# Nanobody variants against a CDGSH iron-sulfur domain protein

The target is a CDGSH iron-sulfur domain-containing protein from Actinomycetes.

Target sequence: MTSTITRFEPTLAPCGQLKSGERSVSEDEQGLFAEEVTYACGCRSSKEEFHDGSVHRLVVNHRGKVLVDEELRGE

Starting nanobody, numbered sequentially: QVQLVESGGGLVQAGGSLRLSCAASGSTSNILMTGWYRQAPGKQRELVAAIYSSGDTYYADSVKGRFTISRGNAKNTVYLQMNSLSVEDTAVYYCAAVKLEYDSSGYSFVLEDYWGQGTQVTVSS

Structure prediction before any mutation:
């Protein structure tokens, strides 16, 4: 498994506050990618690829409210 | 791509009211949040009010009870009704939105920021 962590300058978080944060991208040994973004306010977004080509997208605000919970069919 | 255009700013006496409009055009699906921000000279831009795709709203403490954010019938327009204005509300007001976008590869979903050009609100005593 490999991963890359990148910090970013303030941008709009899902809650609407201007916040810096971290983006983490990881790849497992099967080549599937997962991305997680954590904002300084505590908001999070994530994206995870699955073997069947589908992608799951999750966006959660800093109070734990799920704003996006979507599964998109792949190719 | 989303374009945001603000309107409704201007000069108003303290105690008065204004209604700002933010019209969105282009690819407006998957907007998670639209918000109003303000920036007075020499100060950082601050979130004033937000409306989320769920219909929930947020207000900064400084405007709570005086300002109301709402979505128009067409759904591509967001309003900020500002009542009981004081000189401390003087600022450039910006509309912004956070949208869930696909990148060009189709493998990543990202949150993108879109900003309007700003509209001046000046409150005189």
């Amino acid at each position: 498994m490999t991963s890359t962590i990148t910090r970013f300058e303030p941008t709009l978080a899902p809650c609407g506050q201007l916040k810096s944060g971290e983006r983490s991208v990881s790849e497992d040994e099967q080549g599937l990618f997962a991305e997680e973004v954590t904002y300084a306010c505590g908001c999070r977004s994530s994206k995870e690829e699955f073997h069947d080509g589908s992608v799951h997208r999750l966006v959660v605000n800093h109070r734990g409210k799920v704003l996006v919970d979507e599964e998109l069919r792949g190719e | 791509q989303v374009q945001l255009v603000e309107s409704g700013g201007g000069l108003v006496q303290a105690g008065g009211s204004l209604r700002l409009s933010c019209a969105a055009s282009g690819s407006t699906s998957n907007i998670l949040m639209t918000g109003w921000y303000r920036q007075a000279p020499g100060k950082q831009r601050e979130l004033v009010a937000a409306i989320y795709s769920s219909g929930d709203t947020y207000y900064a403490d400084s405007v709570k009870g005086r300002f109301t954010i709402s979505r128009g019938n067409a759904k591509n327009t967001v309003y900020l009704q500002m009542n009981s204005l004081s000189v401390e509300d003087t600022a450039v007001y910006y509309c912004a939105a956070v949208k869930l976008e696909y990148d060009s590869s189709g493998y990543s979903f990202v949150l993108e920021d879109y900003w309007g050009q700003g509209t001046q609100v000046t409150v005189s005593s």

All structures and binding outcomes here are computed predictions, untested by experiment.

## p.Leu100Val and p.Tyr102Phe

Q: In the starting binder, our baseline, CDR3 residues Leu100 and Tyr102 rest on target Arg57 and Leu72, respectively. Should this mutant be prioritized?

A: No, predicted binding falls. No reliable pose emerges to show which change is responsible.

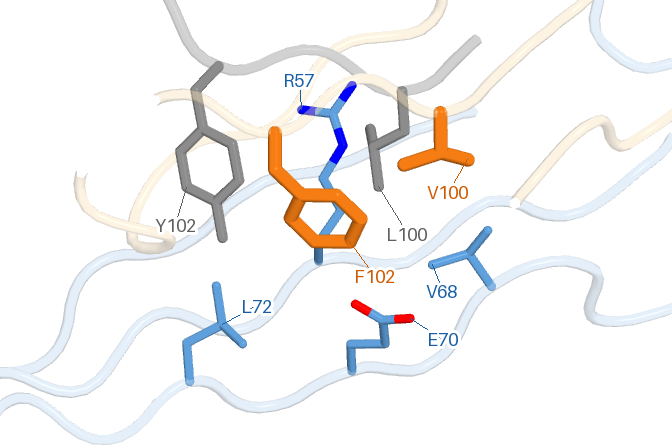
Binder p.Leu100Val and p.Tyr102Phe (old side chains gray, new orange) with target Arg57 and Leu72 (blue). Throughout, dashed lines are the polar contacts of just the one model drawn; only those that persist from model to model count as bonds in the text.

## p.Tyr52Phe

Q: Tyr52 in CDR2 touches target Cys15 and hydrogen-bonds to its backbone. Would phenylalanine be preferred?

A: Neither is predicted to bind better, so the baseline stays. Phe52 still touches Cys15 without the hydrogen bond, and binder Leu111 leaves target Pro14. The hydroxyl seems dispensable.

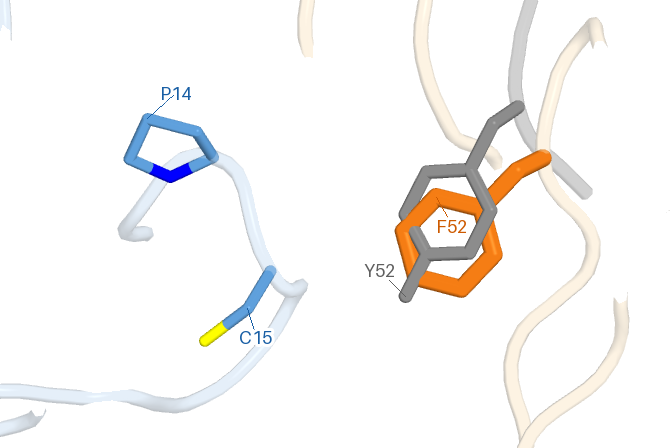
Binder p.Tyr52Phe with target Pro14 and Cys15.

## p.Ala96Phe and p.Phe109Tyr

Q: In CDR3, Ala96 grazes target Leu12, and Phe109 lies against target Lys47 and Arg57. Is this pair enhancing, neutral or detrimental?

A: Detrimental, by prediction. The pose is uncertain, so crowding from the much larger Phe96 is only a guess.

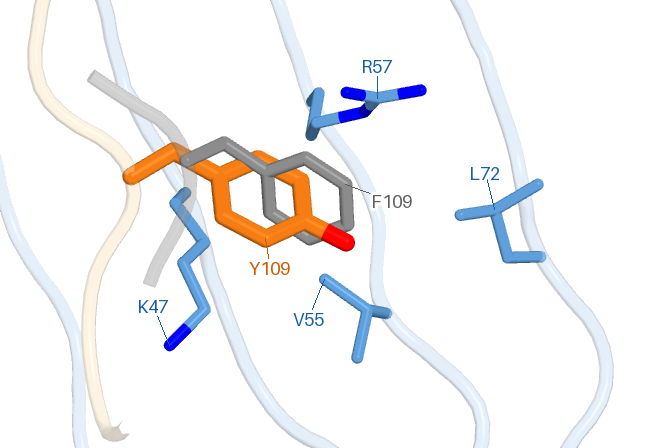
Binder p.Phe109Tyr with target Lys47, Val55, Arg57 and Leu72.

## p.Tyr102Lys and p.Ser108Arg

Q: In CDR3, Tyr102 contacts target Leu72, and Ser108 brushes target Lys47. Are two positive charges here favourable?

A: They are predicted to be unfavourable, with no dependable pose. Lost ring packing or repulsion from Lys47 could contribute.

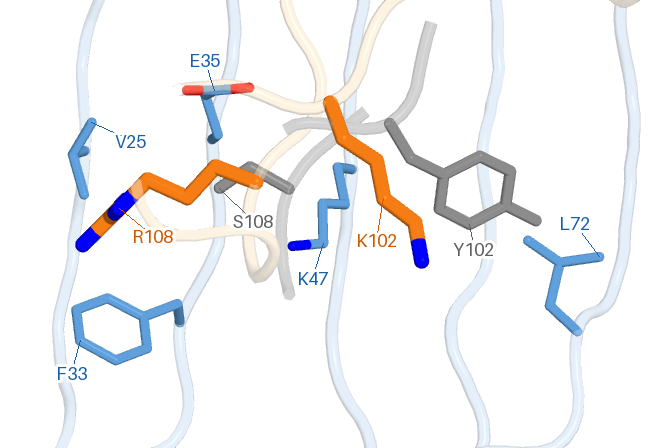
Binder p.Tyr102Lys and p.Ser108Arg with target Glu35, Lys47 and Leu72.

## p.Leu100Val and p.Leu111Phe

Q: CDR3's Leu100 meets target Arg57, and its Leu111 meets target Pro14. How do these changes affect recognition?

A: Predicted recognition suffers greatly, and the binder cannot be placed reliably. Both positions stay hydrophobic, suggesting that shape matters.

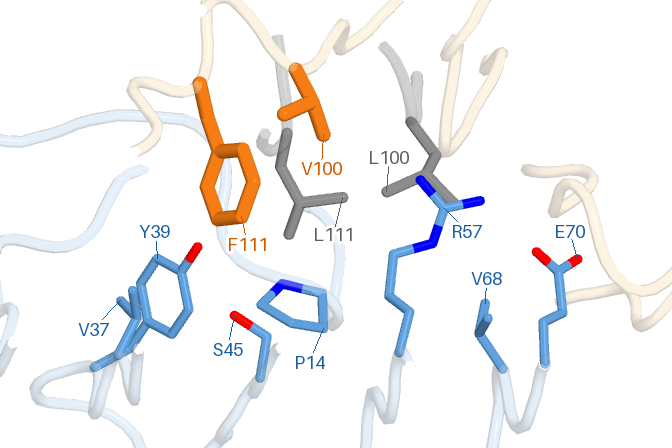
Binder p.Leu100Val and p.Leu111Phe with target Pro14, Arg57 and Val68.

## p.Asp113Glu

Q: Asp113 in CDR3 hydrogen-bonds to target Thr11 and touches target Leu12. Is glutamate expected to enhance or reduce affinity?

A: Neither, so aspartate stays. Glu113 keeps both contacts and adds a hydrogen bond to the Leu12 backbone. Either acid apparently fits.

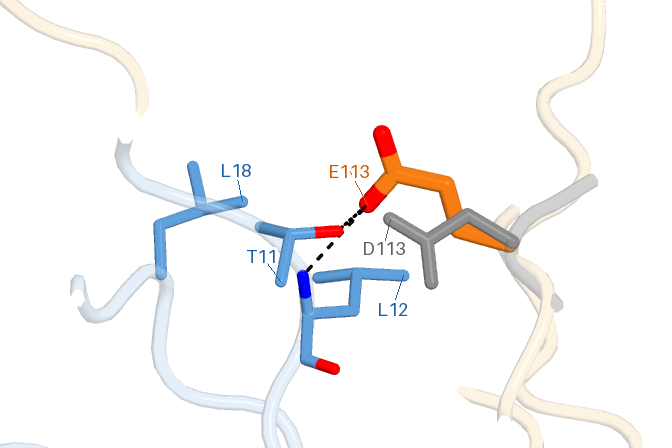
Binder p.Asp113Glu with target Thr11, Leu12 and Leu18.

## p.Asp56Tyr and p.Leu100Tyr

Q: Asp56 in CDR2 forms a salt bridge with target Lys65, while binder Leu100 touches target Arg57. Does this mutant deserve priority?

A: No, computed binding drops, and the pose is unresolved. Tyrosine cannot form the salt bridge, though added bulk at 100 might also hurt.

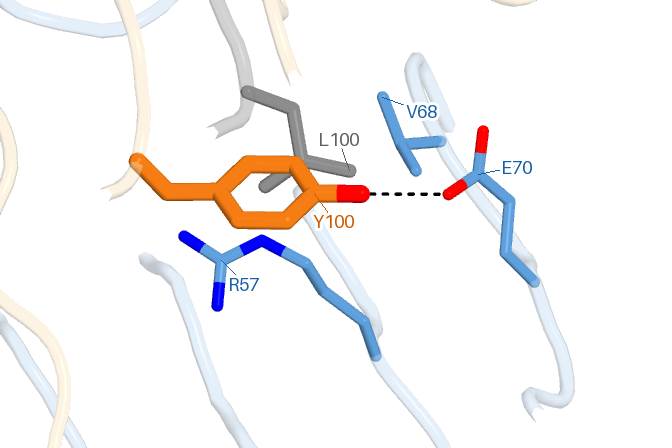
Binder p.Leu100Tyr with target Arg57, Val68 and Glu70.

## p.Met33Phe and p.Tyr52Phe

Q: Met33 in CDR1 sits on target Gly16, and binder Tyr52 touches and hydrogen-bonds to target Cys15. Would this mutant be preferred over the baseline?

A: Yes, it is predicted to bind far better and becomes the baseline. Phe33 covers target Pro14 and Gly16, while Phe52 stays against Cys15. Binder Tyr37 shifts its packing from Gly16 to target Leu18, and binder Leu111 from Pro14 to target Val59.

Since p.Tyr52Phe alone is neutral, Phe33 probably drives the gain. A flat ring suits proline and the exposed backbone of glycine.

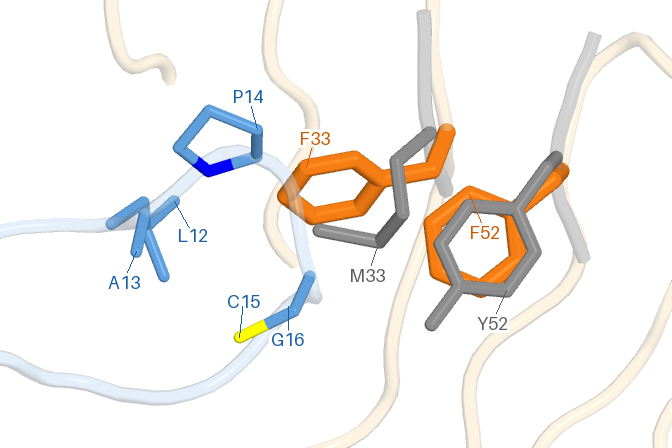
Binder p.Met33Phe and p.Tyr52Phe with target Leu12 through Gly16.

## p.Tyr107Phe and p.Asp113Ile

Q: Tyr107 in CDR3 touches target Gly74, and binder Asp113 now hydrogen-bonds to target Thr11 and the Leu12 backbone. How would you classify these changes?

A: Strongly detrimental in the prediction, with no trustworthy pose. Isoleucine's side chain cannot make those hydrogen bonds, which may explain part of the loss.

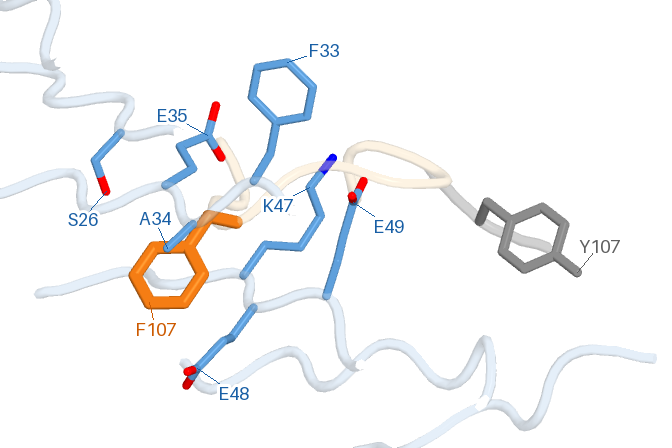
Binder p.Tyr107Phe, laid onto the baseline pose, with target Lys47, Glu48 and Glu49.

## p.Ser54Trp and p.Val98Gln

Q: Ser54 in CDR2 skims target Lys65, and Val98 in CDR3 presses on target Leu12. Is this pair favourable or unfavourable?

A: Highly unfavourable for predicted binding. The pose changes: Trp54 meets target Pro14, Val59, Leu67 and Val68, while Gln98 only grazes target Thr11. The bulky ring may displace the binder, and polar glutamine may suit Leu12 poorly.

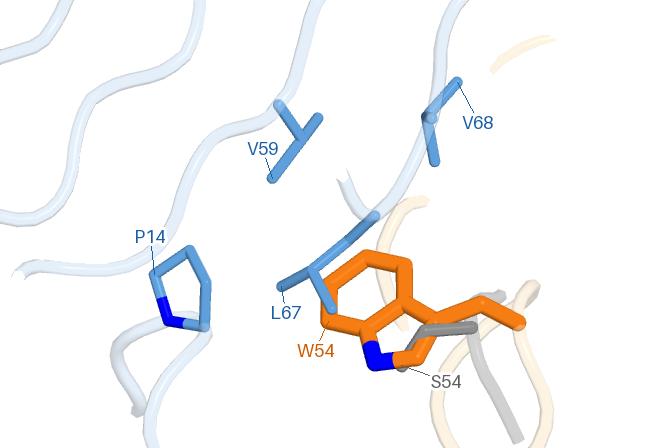
Binder p.Ser54Trp with target Pro14, Val59, Leu67 and Val68, the old binder laid onto the new pose.

## p.Tyr102Phe and p.Tyr107Arg

Q: Binder Tyr102 now hydrogen-bonds to target Glu70 besides touching Leu72, and binder Tyr107 contacts target Gly74. What happens to recognition?

A: Modelled recognition is essentially the same, and the baseline stays. Phe102 keeps only Leu72, while Arg107 brushes target Glu49, Gly53, Val55 and Leu72. Binder Phe109 gains contact with Glu70, perhaps offsetting the lost hydrogen bond.

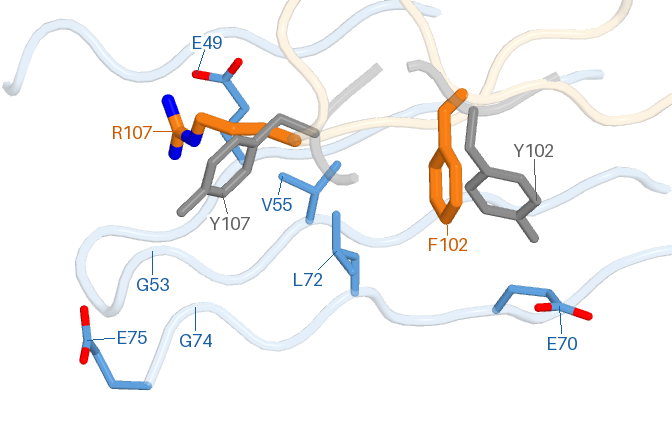
Binder p.Tyr102Phe and p.Tyr107Arg with target Glu49, Glu70, Leu72 and Gly74.

## p.Tyr58Phe and p.Ala96Leu

Q: Tyr58 in CDR2 hydrogen-bonds to target Gln17, and binder Ala96 lightly touches target Leu12. Is affinity expected to rise or fall?

A: It is expected to fall sharply, with no clear pose. Both mutants enlarging Ala96 fare badly, hinting at limited room, but neither isolates that change.

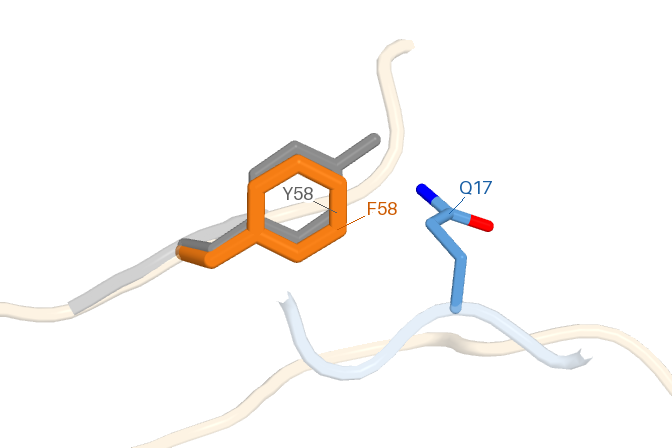
Binder p.Tyr58Phe, laid onto the baseline pose, with target Gln17.

## p.Phe52Tyr and p.Asp113Arg

Q: Binder Phe52 rests on target Cys15, and binder Asp113 hydrogen-bonds to target Thr11 and Leu12. Should this mutant be prioritized?

A: No, predicted binding falls steeply, and no convincing pose emerges. Tyrosine and phenylalanine perform alike at 52 in the starting design, so suspicion falls on the long, positive Arg113.

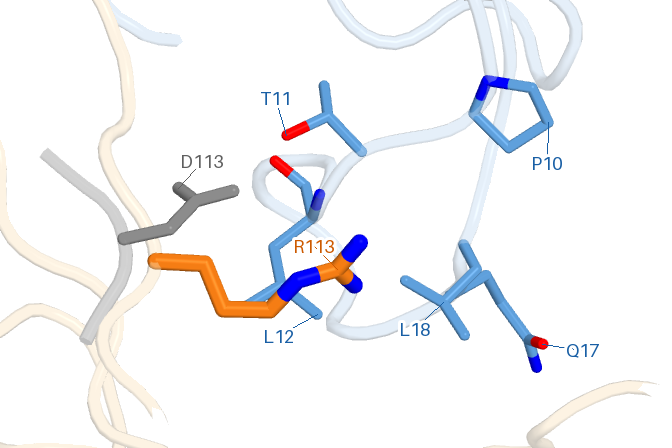
Binder p.Asp113Arg, laid onto the baseline pose, with target Thr11, Leu12 and Leu18.

## p.Tyr58Glu and p.Tyr107Arg

Q: Binder Tyr58 hydrogen-bonds to target Gln17, and binder Tyr107 lies against target Gly74. Which is preferred, mutant or baseline?

A: The mutant is predicted to bind better and becomes the baseline. Glu58 forms a salt bridge with target Arg63, and Arg107 skims target Gly53, Val55 and Leu72. Binder Tyr37, Phe52 and Phe109 gain packing against target Gly16, Leu67 and Glu70, respectively. The charge pair plausibly helps, though neither change is tested alone.

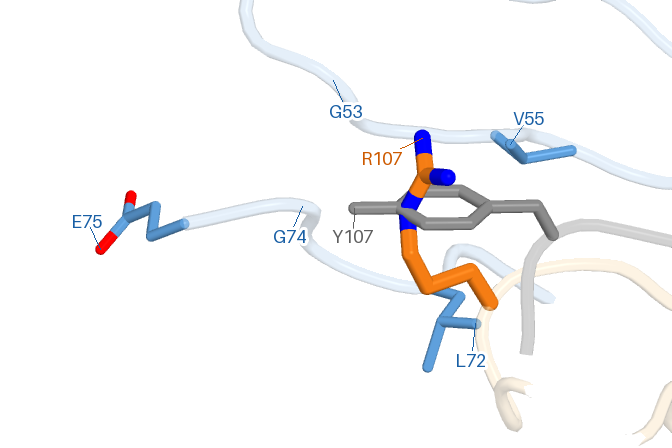
Binder p.Tyr107Arg with target Gly53, Val55, Leu72 and Gly74.

## p.Phe33Leu and p.Val98Leu

Q: Binder Phe33 covers target Ala13, Pro14 and Gly16, while binder Val98 contacts target Leu12. Are two leucines enhancing, neutral or detrimental?

A: Neutral by prediction, so the baseline stays. Both leucines touch Leu12, and Leu33 retains Pro14 and Gly16. Binder Phe109 loses target Glu70, and framework Trp115 loses Leu12. The changes may be individually harmless, or may cancel.

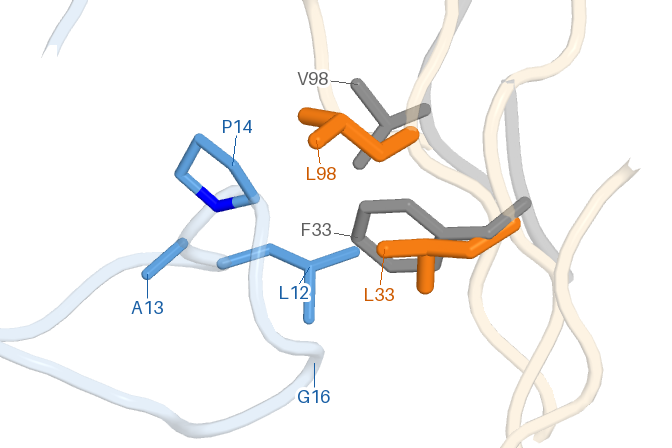
Binder p.Phe33Leu and p.Val98Leu with target Leu12, Ala13, Pro14 and Gly16.

## p.Phe33Leu

Q: Binder Phe33 spans target Ala13, Pro14 and Gly16. Is leucine here favourable on its own?

A: It is unfavourable for predicted binding. Leu33 reaches only Gly16. Binder Leu47, Phe52 and Phe109 also lose contacts, although binder Asp113 gains a hydrogen bond to the target's Leu12 backbone. Like methionine, leucine seems to cover this patch poorly, unless Leu98 accompanies it.

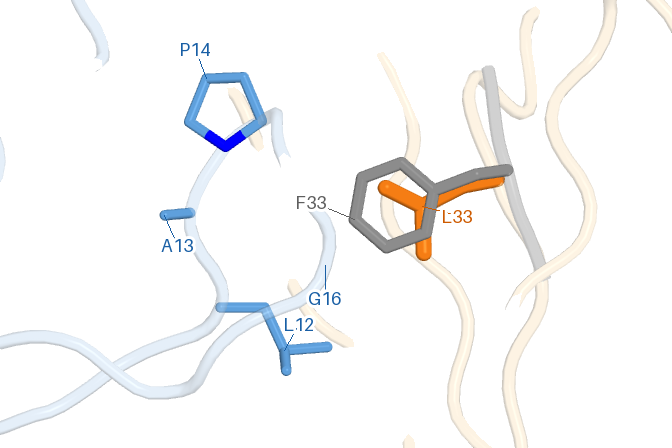
Binder p.Phe33Leu with target Leu12, Ala13, Pro14 and Gly16.

## p.Ala97Ser and p.Asp113Leu

Q: In CDR3, Ala97 grazes target Leu12, while Asp113 touches it and hydrogen-bonds to target Thr11. How does recognition respond?

A: Computed recognition suffers badly. Ser97 makes no stable contact, and Leu113 keeps Leu12 without the Thr11 bond. Binder Phe109 and Leu111 lose target Glu70 and Val59, respectively. This fits a need for an acid at 113, though Ser97 may contribute.

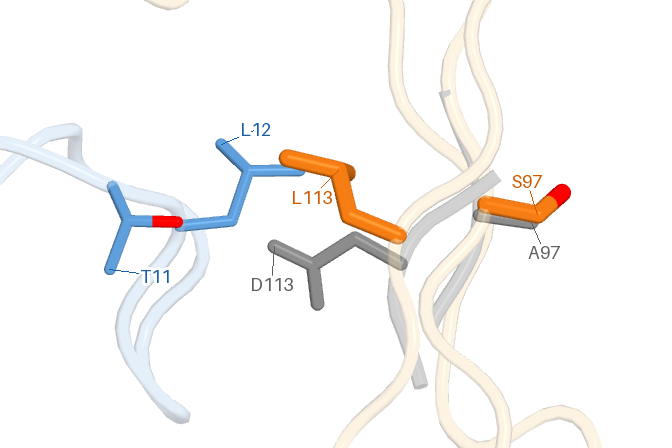
Binder p.Ala97Ser and p.Asp113Leu with target Thr11 and Leu12.

## p.Leu100Ile and p.Asp113Glu

Q: Binder Leu100 now sits on target Val68, and binder Asp113 engages target Thr11 and Leu12. Are these changes expected to enhance or reduce affinity?

A: Neither, and the baseline stays. Both positions keep their contacts, Glu113 adds a hydrogen bond to the Leu12 backbone, and binder Phe109 loses target Glu70. Conserved chemistry probably explains the tolerance.

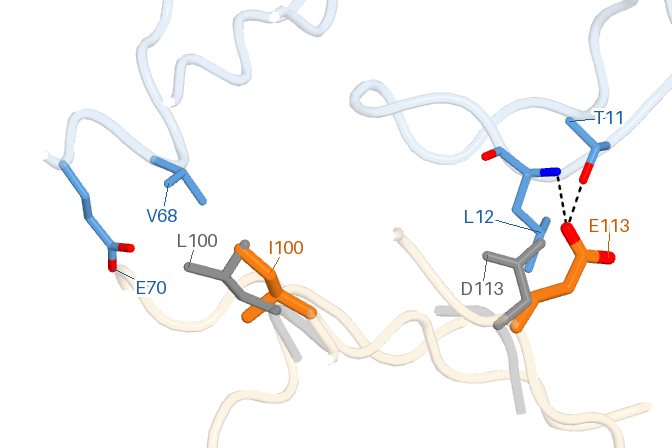
Binder p.Leu100Ile and p.Asp113Glu with target Thr11, Leu12, Val68 and Glu70.

## p.Val98Leu

Q: Binder Val98 rests against target Leu12. Should a mutant with leucine here take priority?

A: Yes, predicted binding rises, and the change is kept. Leu98 still contacts Leu12, which now also touches binder Phe33 and hydrogen-bonds through its backbone to binder Asp113. The longer side chain probably fills this space better, which could explain how it offsets p.Phe33Leu.

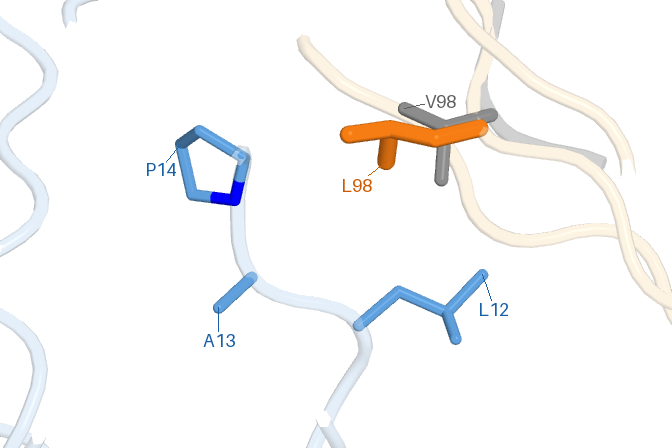
Binder p.Val98Leu with target Leu12, Ala13 and Pro14.

## What this target wants

The best design carries p.Met33Phe, p.Tyr52Phe, p.Tyr58Glu, p.Val98Leu and p.Tyr107Arg. It is predicted to bind far better than the start, with a confidently modelled interface.

Its sequence: QVQLVESGGGLVQAGGSLRLSCAASGSTSNILFTGWYRQAPGKQRELVAAIFSSGDTEYADSVKGRFTISRGNAKNTVYLQMNSLSVEDTAVYYCAALKLEYDSSGRSFVLEDYWGQGTQVTVSS

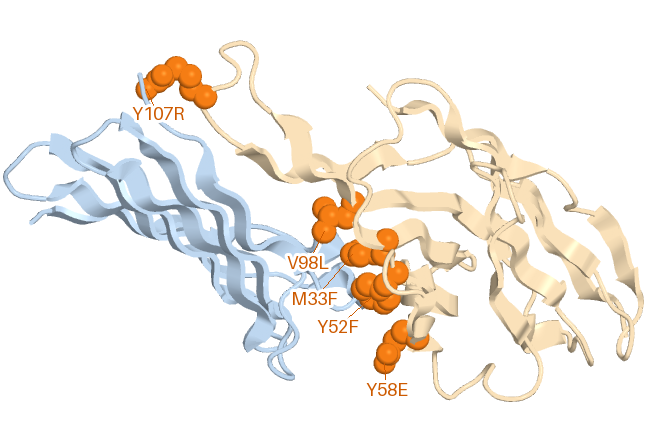
The final complex, with the target pale blue, the binder pale orange and side chains differing from the start as orange spheres.

The predictions favour hydrophobic cover over the target's Leu12 to Leu18 stretch. The best-supported choices in the binder are an aromatic ring at 33 and leucine at 98, accompanied by Phe52 and framework Tyr37, Leu47 and Trp115. On a second target patch, including Val59, Val68 and Leu72, the model places the binder's aliphatic Leu32, Leu100 and Leu111 and aromatic Tyr102 and Phe109.

Among polar contacts, the predictions favour aspartate or glutamate at binder 113, facing target Thr11 and the Leu12 backbone, and keeping binder Asp56 opposite target Lys65. Binder Glu58 and Arg107 help as a pair. In the final model Arg107 hydrogen-bonds to the target's Gly53 backbone, but the Glu58 salt bridge is not among the contacts.

The predictions disfavour non-acidic residues at binder 113, bulk at 96, valine or tyrosine at 100, Trp54 with Gln98, and Lys102 with Arg108. These warnings all come from paired changes, so individual blame remains uncertain.